Client: This site on a CENP-V/GFA domain-containing protein from Teratosphaeriaceae mixes greasy methionines and aromatic rings with charged side chains. How does a nanobody cover the former while accommodating the latter?

The target: MPDFPWPEATEEEATYDLHCHCGTIRYTITISPPLYAEHSAKGDQYPAVECACSWCQRNGEICVHPLSKNVKWIHGGDHRNEYYFGKKIAPHWFCKTCASTLGGDMGPLMKKMGMEERMTINLRMLKDFDRTKLKINPVTAMKEAQPKYEDYIDRLYAESNEK

The starting nanobody: QVKLEESGGGLVQAGGSLRLSCAASGRTFGTYVNGWFRQTPGKERELVAAISRSGKKIHYADSVKGRFTISRDNAKSTVYLQMNSLKPEDTAVYYCAALDVEIPILYWGPGTQVTVSS

Here is the predicted structure of the unmutated complex.
Amino acid sequence: MPDFPWPEATEEEATYDLHCHCGTIRYTITISPPLYAEHSAKGDQYPAVECACSWCQRNGEICVHPLSKNVKWIHGGDHRNEYYFGKKIAPHWFCKTCASTLGGDMGPLMKKMGMEERMTINLRMLKDFDRTKLKINPVTAMKEAQPKYEDYIDRLYAESNEK
Amino acid sequence: QVKLEESGGGLVQAGGSLRLSCAASGRTFGTYVNGWFRQTPGKERELVAAISRSGKKIHYADSVKGRFTISRDNAKSTVYLQMNSLKPEDTAVYYCAALDVEIPILYWGPGTQVTVSS
């Protein structure tokens, strides 16, 4: 079993531009190894993950987990809204205007466990996004349905304090 | 659903040893990081030790380094905390924790009391 959904860093890195659909939120990630094989002299390629959680499944997110210090908000970073679900531990970001989902902040939880802070970044926001250029690892079967999909139909017939 | 159950707590004399166990059940023992936290009344839970799924990456709080050892047995879905050279200040409720870094989410056990008498 791999320890993490991200690879060990190599001596090669690359920086990529991302933006939401409306363009208000613009940012970069620096990632090692590079996302695309042609950006590495050795052909190393950072494997992205299609997360099986119900949020990511419904939004189609393709995720990487850069160190938080390697994510730079160039413009409009304050234009993010936050969504919390489950235990409401970490925010999932989306654009206030165009609803593009950007990923989330796992940094505080990782720091709580003695680890370097990381963000989850949705690669669908890459400038000139091309899924065929990405290496994508499958999610393990043990993580299917987590958080578990819930219909939540009962919320239509119940008031506050119900899940 | 992850369920974490601690055992092995109790009363021990200063200088003694205890071994805590955390059994994980359900589909998510394959979470990416397991750990132990402790809490005294009126204070926030603090990290004691953490271990990655493979066991290759381990972190200890400065206050326990050299005295406590975290380990895991993936075949038994169990995480251990060996506590040696115990001090009265180690008295706390000890919580097993599991972090899924992809969601992310942090799961907790119900806790086990460790009391170190002088």

Consultant: We can compare substitutions in the binder, numbering each chain sequentially rather than by an antibody scheme. All structures and outcomes are computed, from comparisons of modelled complexes, not measured.

Client: In CDR3, Pro104 rests on the target's Ala90, Met106 and Leu109, and Leu106 on its Leu109 and Lys112. Is P104L/L106W a stronger binder?

Consultant: No, it is predicted to be far weaker, with no reliable bound arrangement. Lost proline rigidity or tryptophan's bulk could be responsible.

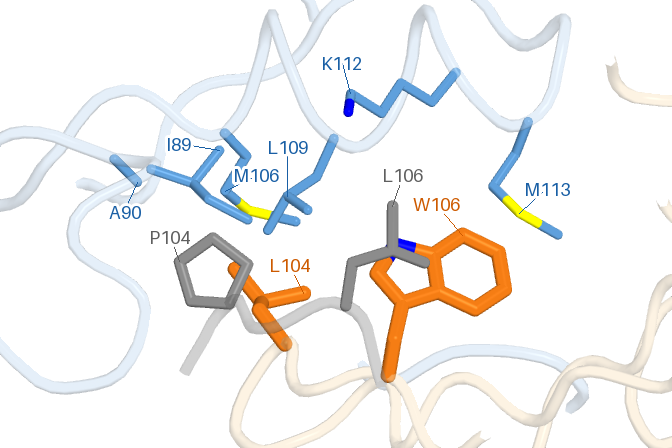
P104L/L106W near the target's Ala90, Leu109 and Lys112, with old side chains gray, new ones orange and target residues blue. Throughout, dashed lines are the polar contacts of just the one model drawn; the discussion ignores those that don't recur across predictions.

Client: Gly35 in CDR1 grazes the target's Met113, and Val101 in CDR3 meets its Pro5 and Trp6. How would you rate G35T/V101A for affinity?

Consultant: Strongly negative, most likely. The model finds no convincing placement. Threonine may crowd the interface, or alanine may cover too little.

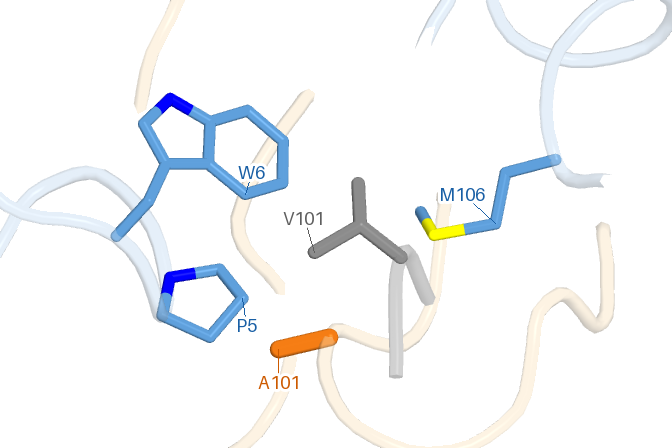
V101A beside the target's Pro5, Trp6 and Met106.

Client: Phe29 in CDR1 has no lasting target contact. What is the net effect of F29Y?

Consultant: No net effect is predicted. Tyrosine also stays clear, although the binder's Arg27 picks up the target's Glu144.

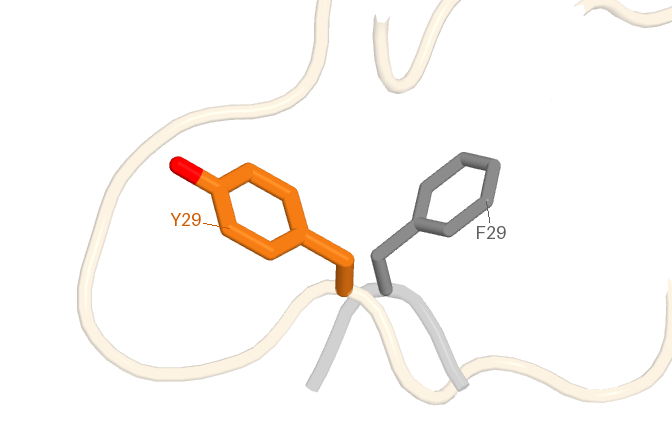
F29Y, with no target residue near enough to draw.

Client: Ile105 in CDR3 lies against the target's Lys87 and Ile89. Does I105E bind more strongly?

Consultant: Yes, in the predictions, making it the best design so far. Glutamate keeps only Lys87, while the binder's Val101 gains the target's Phe4. An acid may suit the neighboring lysine, though no salt bridge appears.

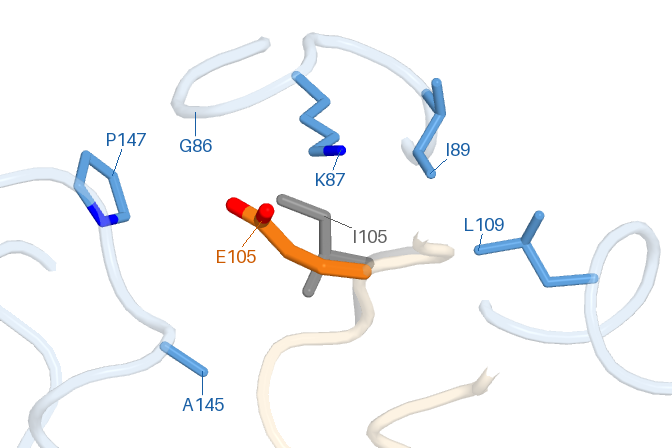
I105E near the target's Lys87 and Ile89.

Client: With that glutamate on the target's Lys87 and Pro104 on its Ala90, Met106 and Leu109, is P104F/E105M positive, negative or null?

Consultant: Null, most likely. Phenylalanine reaches the target's Trp6, His65, Met106 and Met110, and methionine its Gln146. Gains and losses may cancel.

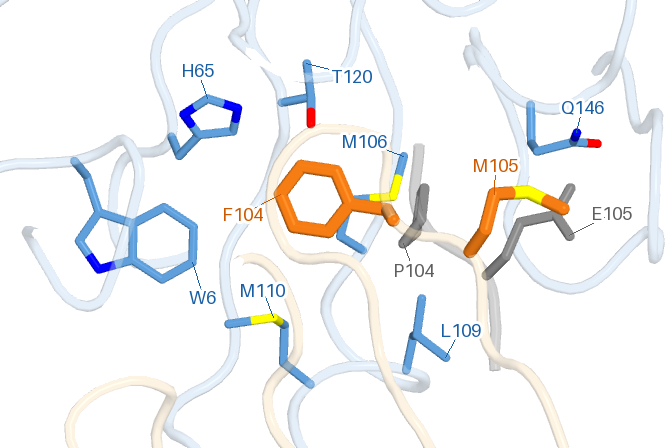
P104F/E105M among the target's Trp6, His65, Met110 and Gln146.

Client: Back to Gly35, which just brushes the target's Met113. What does G35A do?

Consultant: Computed binding is unchanged. The methyl fits against Met113, apparently adding too little to matter.

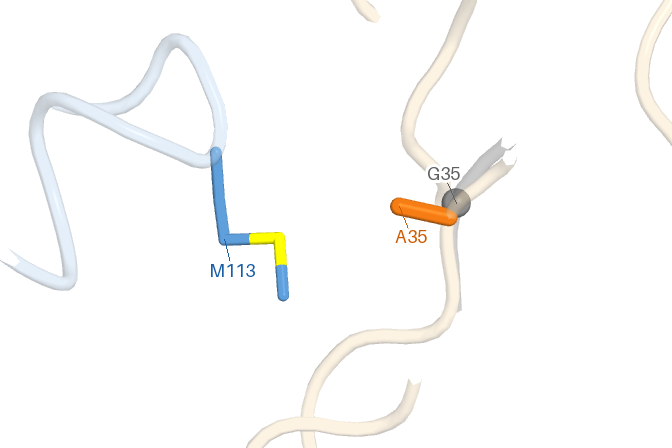
G35A next to the target's Met113.

Client: Glu102 in CDR3 contacts the target's Pro5, Val139 and Met142. Is E102L stronger?

Consultant: Yes, it is predicted to be stronger, and it joins I105E in the best design so far. Leucine retains Pro5 and Met142, probably avoiding the cost of burying a charge among nonpolar groups.

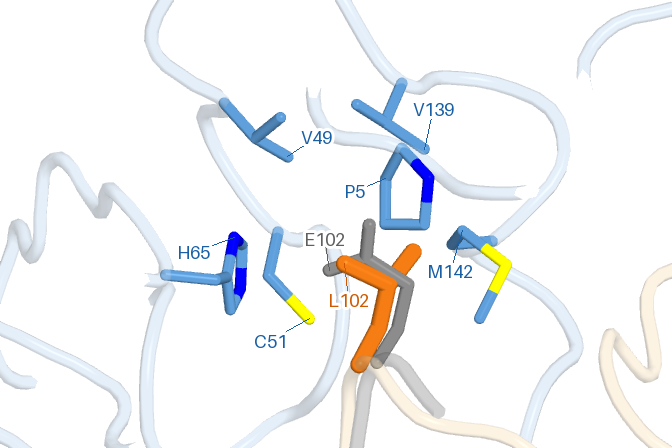
E102L near the target's Pro5, Val139 and Met142.

Client: In CDR3, Leu99 touches the target's Leu109, Met110 and Met113. Ile103 touches its Met142, Ala145 and Gln146, with a backbone hydrogen bond to its His92. Your rating for L99I/I103V?

Consultant: Negative, most likely. Isoleucine loses Met110, while valine contacts the target's Cys53 and Gln146 and drops the His92 bond. Either change could unsettle the loop.

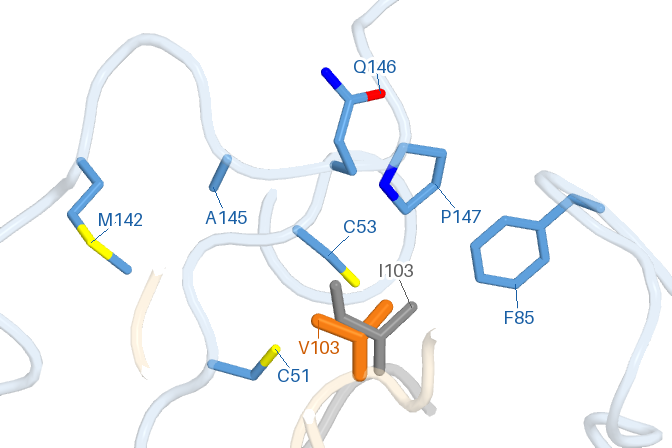
I103V near the target's Cys53, Met142 and Gln146.

Client: Val33 in CDR1 nestles against the target's Phe4, Met113 and Met115. What follows from V33G?

Consultant: A predicted net loss in binding. Glycine scarcely reaches the methionines, and the binder's Tyr32 shifts off the target's Phe4 and Pro5. Removing valine probably leaves a hydrophobic gap.

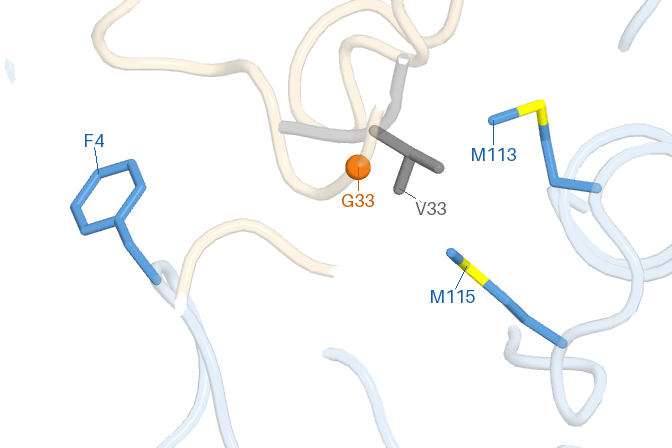
V33G facing the target's Phe4, Met113 and Met115.

Client: Take that valine again, plus CDR3's Tyr107, which leans on the target's Lys87. Is V33I/Y107S stronger?

Consultant: No, it is expected to bind about as well. Isoleucine keeps valine's partners and adds the target's Met110, while serine hydrogen-bonds to Lys87. Both seem tolerable, at least together.

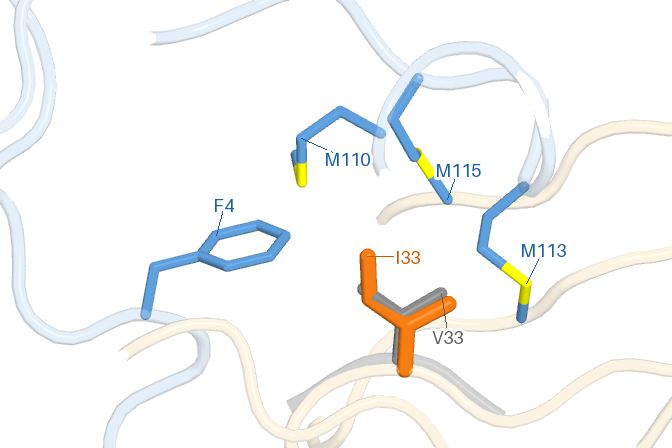
V33I among the target's Phe4, Met110, Met113 and Met115.

Client: Arg53 in CDR2 touches the target's Met1 and Asp3 and hydrogen-bonds to its Pro2 backbone. Its own backbone bonds to Asp3. How does R53F rate?

Consultant: Null, most likely. Phenylalanine keeps Met1 and the backbone bond to Asp3, suggesting that arginine's charge is dispensable.

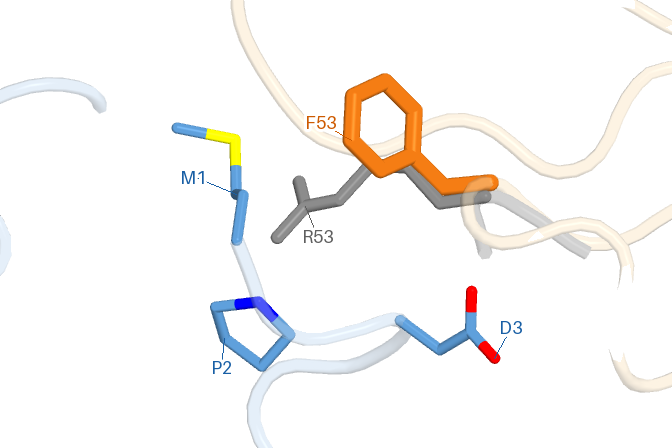
R53F beside the target's Met1, Pro2 and Asp3.

Client: Tyr32 in CDR1 covers the target's Asp3, Phe4 and Pro5, while Asp100 in CDR3 skims its Met142. What is the net effect of Y32D/D100V?

Consultant: A predicted net gain, so both enter the best design so far. Aspartate touches only Phe4, valine settles on Met142, and the binder's Leu102 gains the target's Val49, although Glu105 leaves the target's Lys87. Better nonpolar packing is plausible, but neither substitution can be credited alone.

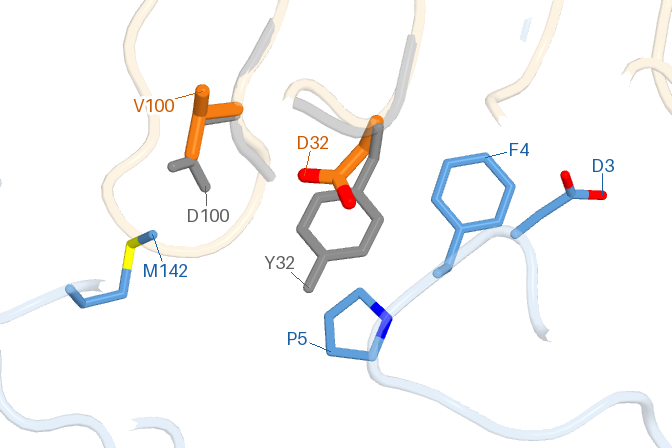
Y32D/D100V near the target's Phe4, Pro5 and Met142.

Client: Ser52 in CDR2 hydrogen-bonds to the target's Asp3 and touches its Phe4. Leu102 meets its Pro5, Val49, Val139 and Met142. Is S52Y/L102I stronger?

Consultant: No, it is predicted to be much weaker. Tyrosine reaches the target's Met115 but forfeits the Asp3 bond, and isoleucine trades Val139 for the target's Cys51 and His65. Either could hurt.

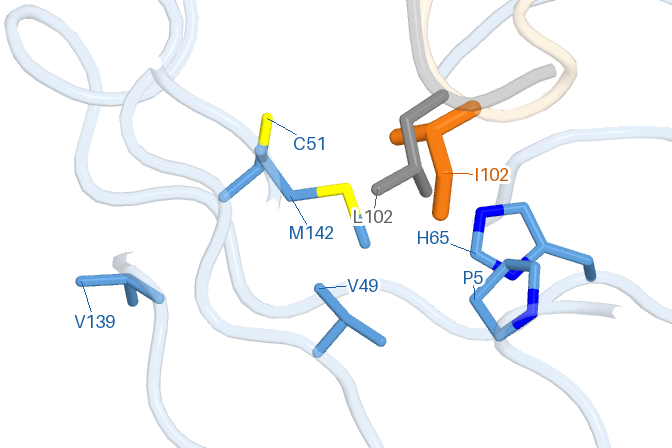
L102I among the target's Pro5, Val49, Cys51, His65 and Met142.

Client: The binder's Leu106 now rests on the target's Lys112 alone. How would you rate L106A?

Consultant: Strongly negative, most likely. Alanine hardly reaches the target's Lys87, Ile89 and Leu109, and contacts shift along CDR3. Leucine may brace the loop, since its one contact scarcely explains so large a loss.

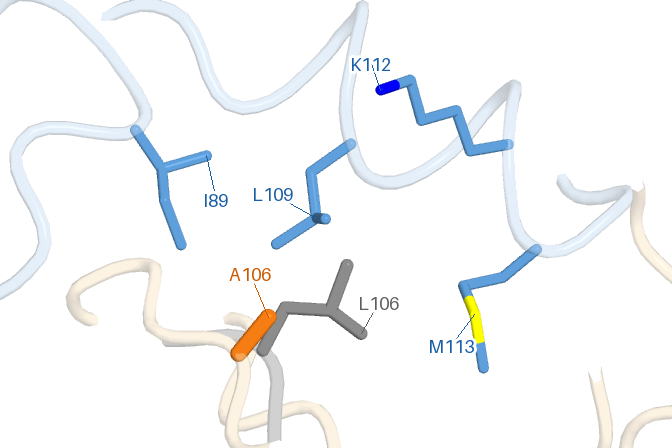
L106A near the target's Ile89, Leu109 and Lys112.

Client: Leu99 currently sits against the target's Leu109 and Met113. What does L99F do overall?

Consultant: It gives a net loss in modelled binding, despite adding the target's Met110 and Met115. The ring may fit less comfortably than leucine; the contacts alone don't explain it.

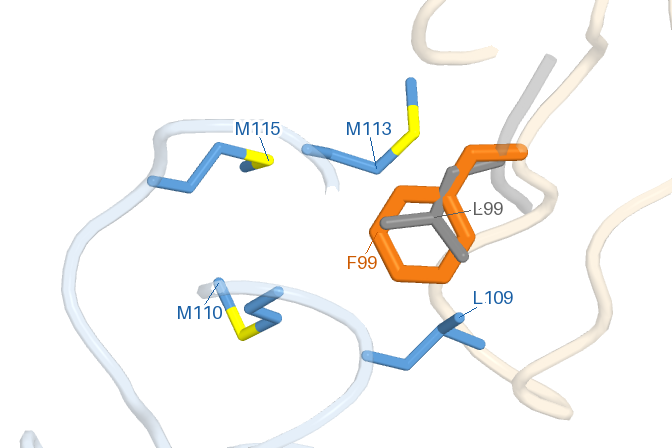
L99F among the target's Leu109, Met110, Met113 and Met115.

Client: Return to Leu102, on the target's Pro5, Val49, Val139 and Met142. Is L102I alone stronger?

Consultant: No, it is a weaker binder in the predictions. Isoleucine exchanges Val49 for the target's Cys51 and His65, so branching nearer the backbone may fit poorly. The paired candidate falls further, suggesting that S52Y adds its own penalty.

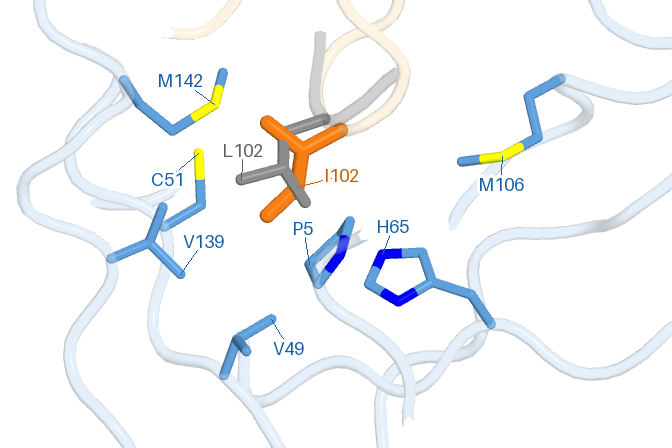
L102I near the target's Val49, Cys51, His65 and Val139.

Client: The binder's Asp32 touches the target's Phe4. Is D32N positive, negative or null?

Consultant: Null, most likely. Asparagine hydrogen-bonds to the Phe4 backbone and touches the target's Trp6. A negative charge seems unnecessary here.

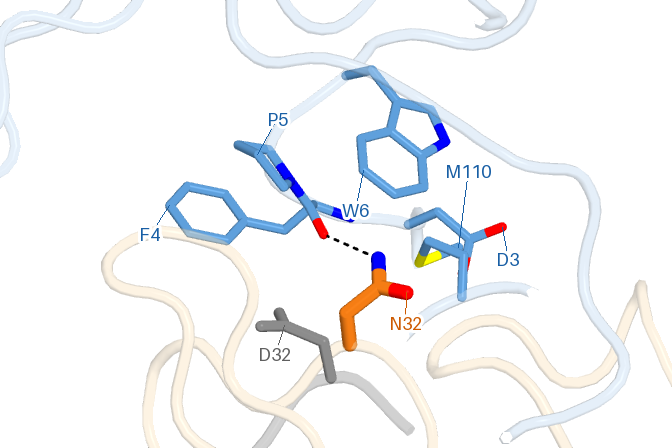
D32N beside the target's Phe4 and Trp6.

Client: Which design is best overall?

Consultant: The one carrying Y32D/D100V/E102L/I105E, predicted to bind far better than the start, with a confidently modelled interface.

Its sequence: QVKLEESGGGLVQAGGSLRLSCAASGRTFGTDVNGWFRQTPGKERELVAAISRSGKKIHYADSVKGRFTISRDNAKSTVYLQMNSLKPEDTAVYYCAALVVLIPELYWGPGTQVTVSS

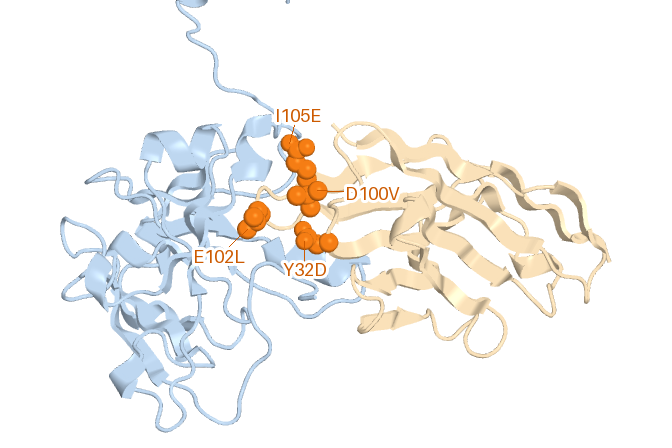
The final complex, with the target pale blue, the binder pale orange and side chains that differ from the start as orange spheres.

Client: So what does this target want?

Consultant: The predictions favor well-fitted aliphatic side chains. The binder's Val33 and Leu99, with framework Phe37 and Leu47, surround the target's Met113. Val101 covers the target's Phe4, Pro5 and Trp6, while Val100, Leu102 and Ile103 gather around its Met142. Leu106, against the target's Lys112, looks especially worth keeping.

The favored design also has polar anchors: Ser52 and Ser54 bond to the target's Asp3, Lys57 pairs with its Glu8, and the Ile103 backbone bonds to its His92. Binder position 32 accepts aspartate or asparagine, and glutamate is preferred to isoleucine at 105.

The predictions disfavor glycine at binder position 33, alanine at 106, phenylalanine at 99, glutamate or isoleucine at 102, and probably tyrosine at 52. Shape appears to matter more than simply adding contacts.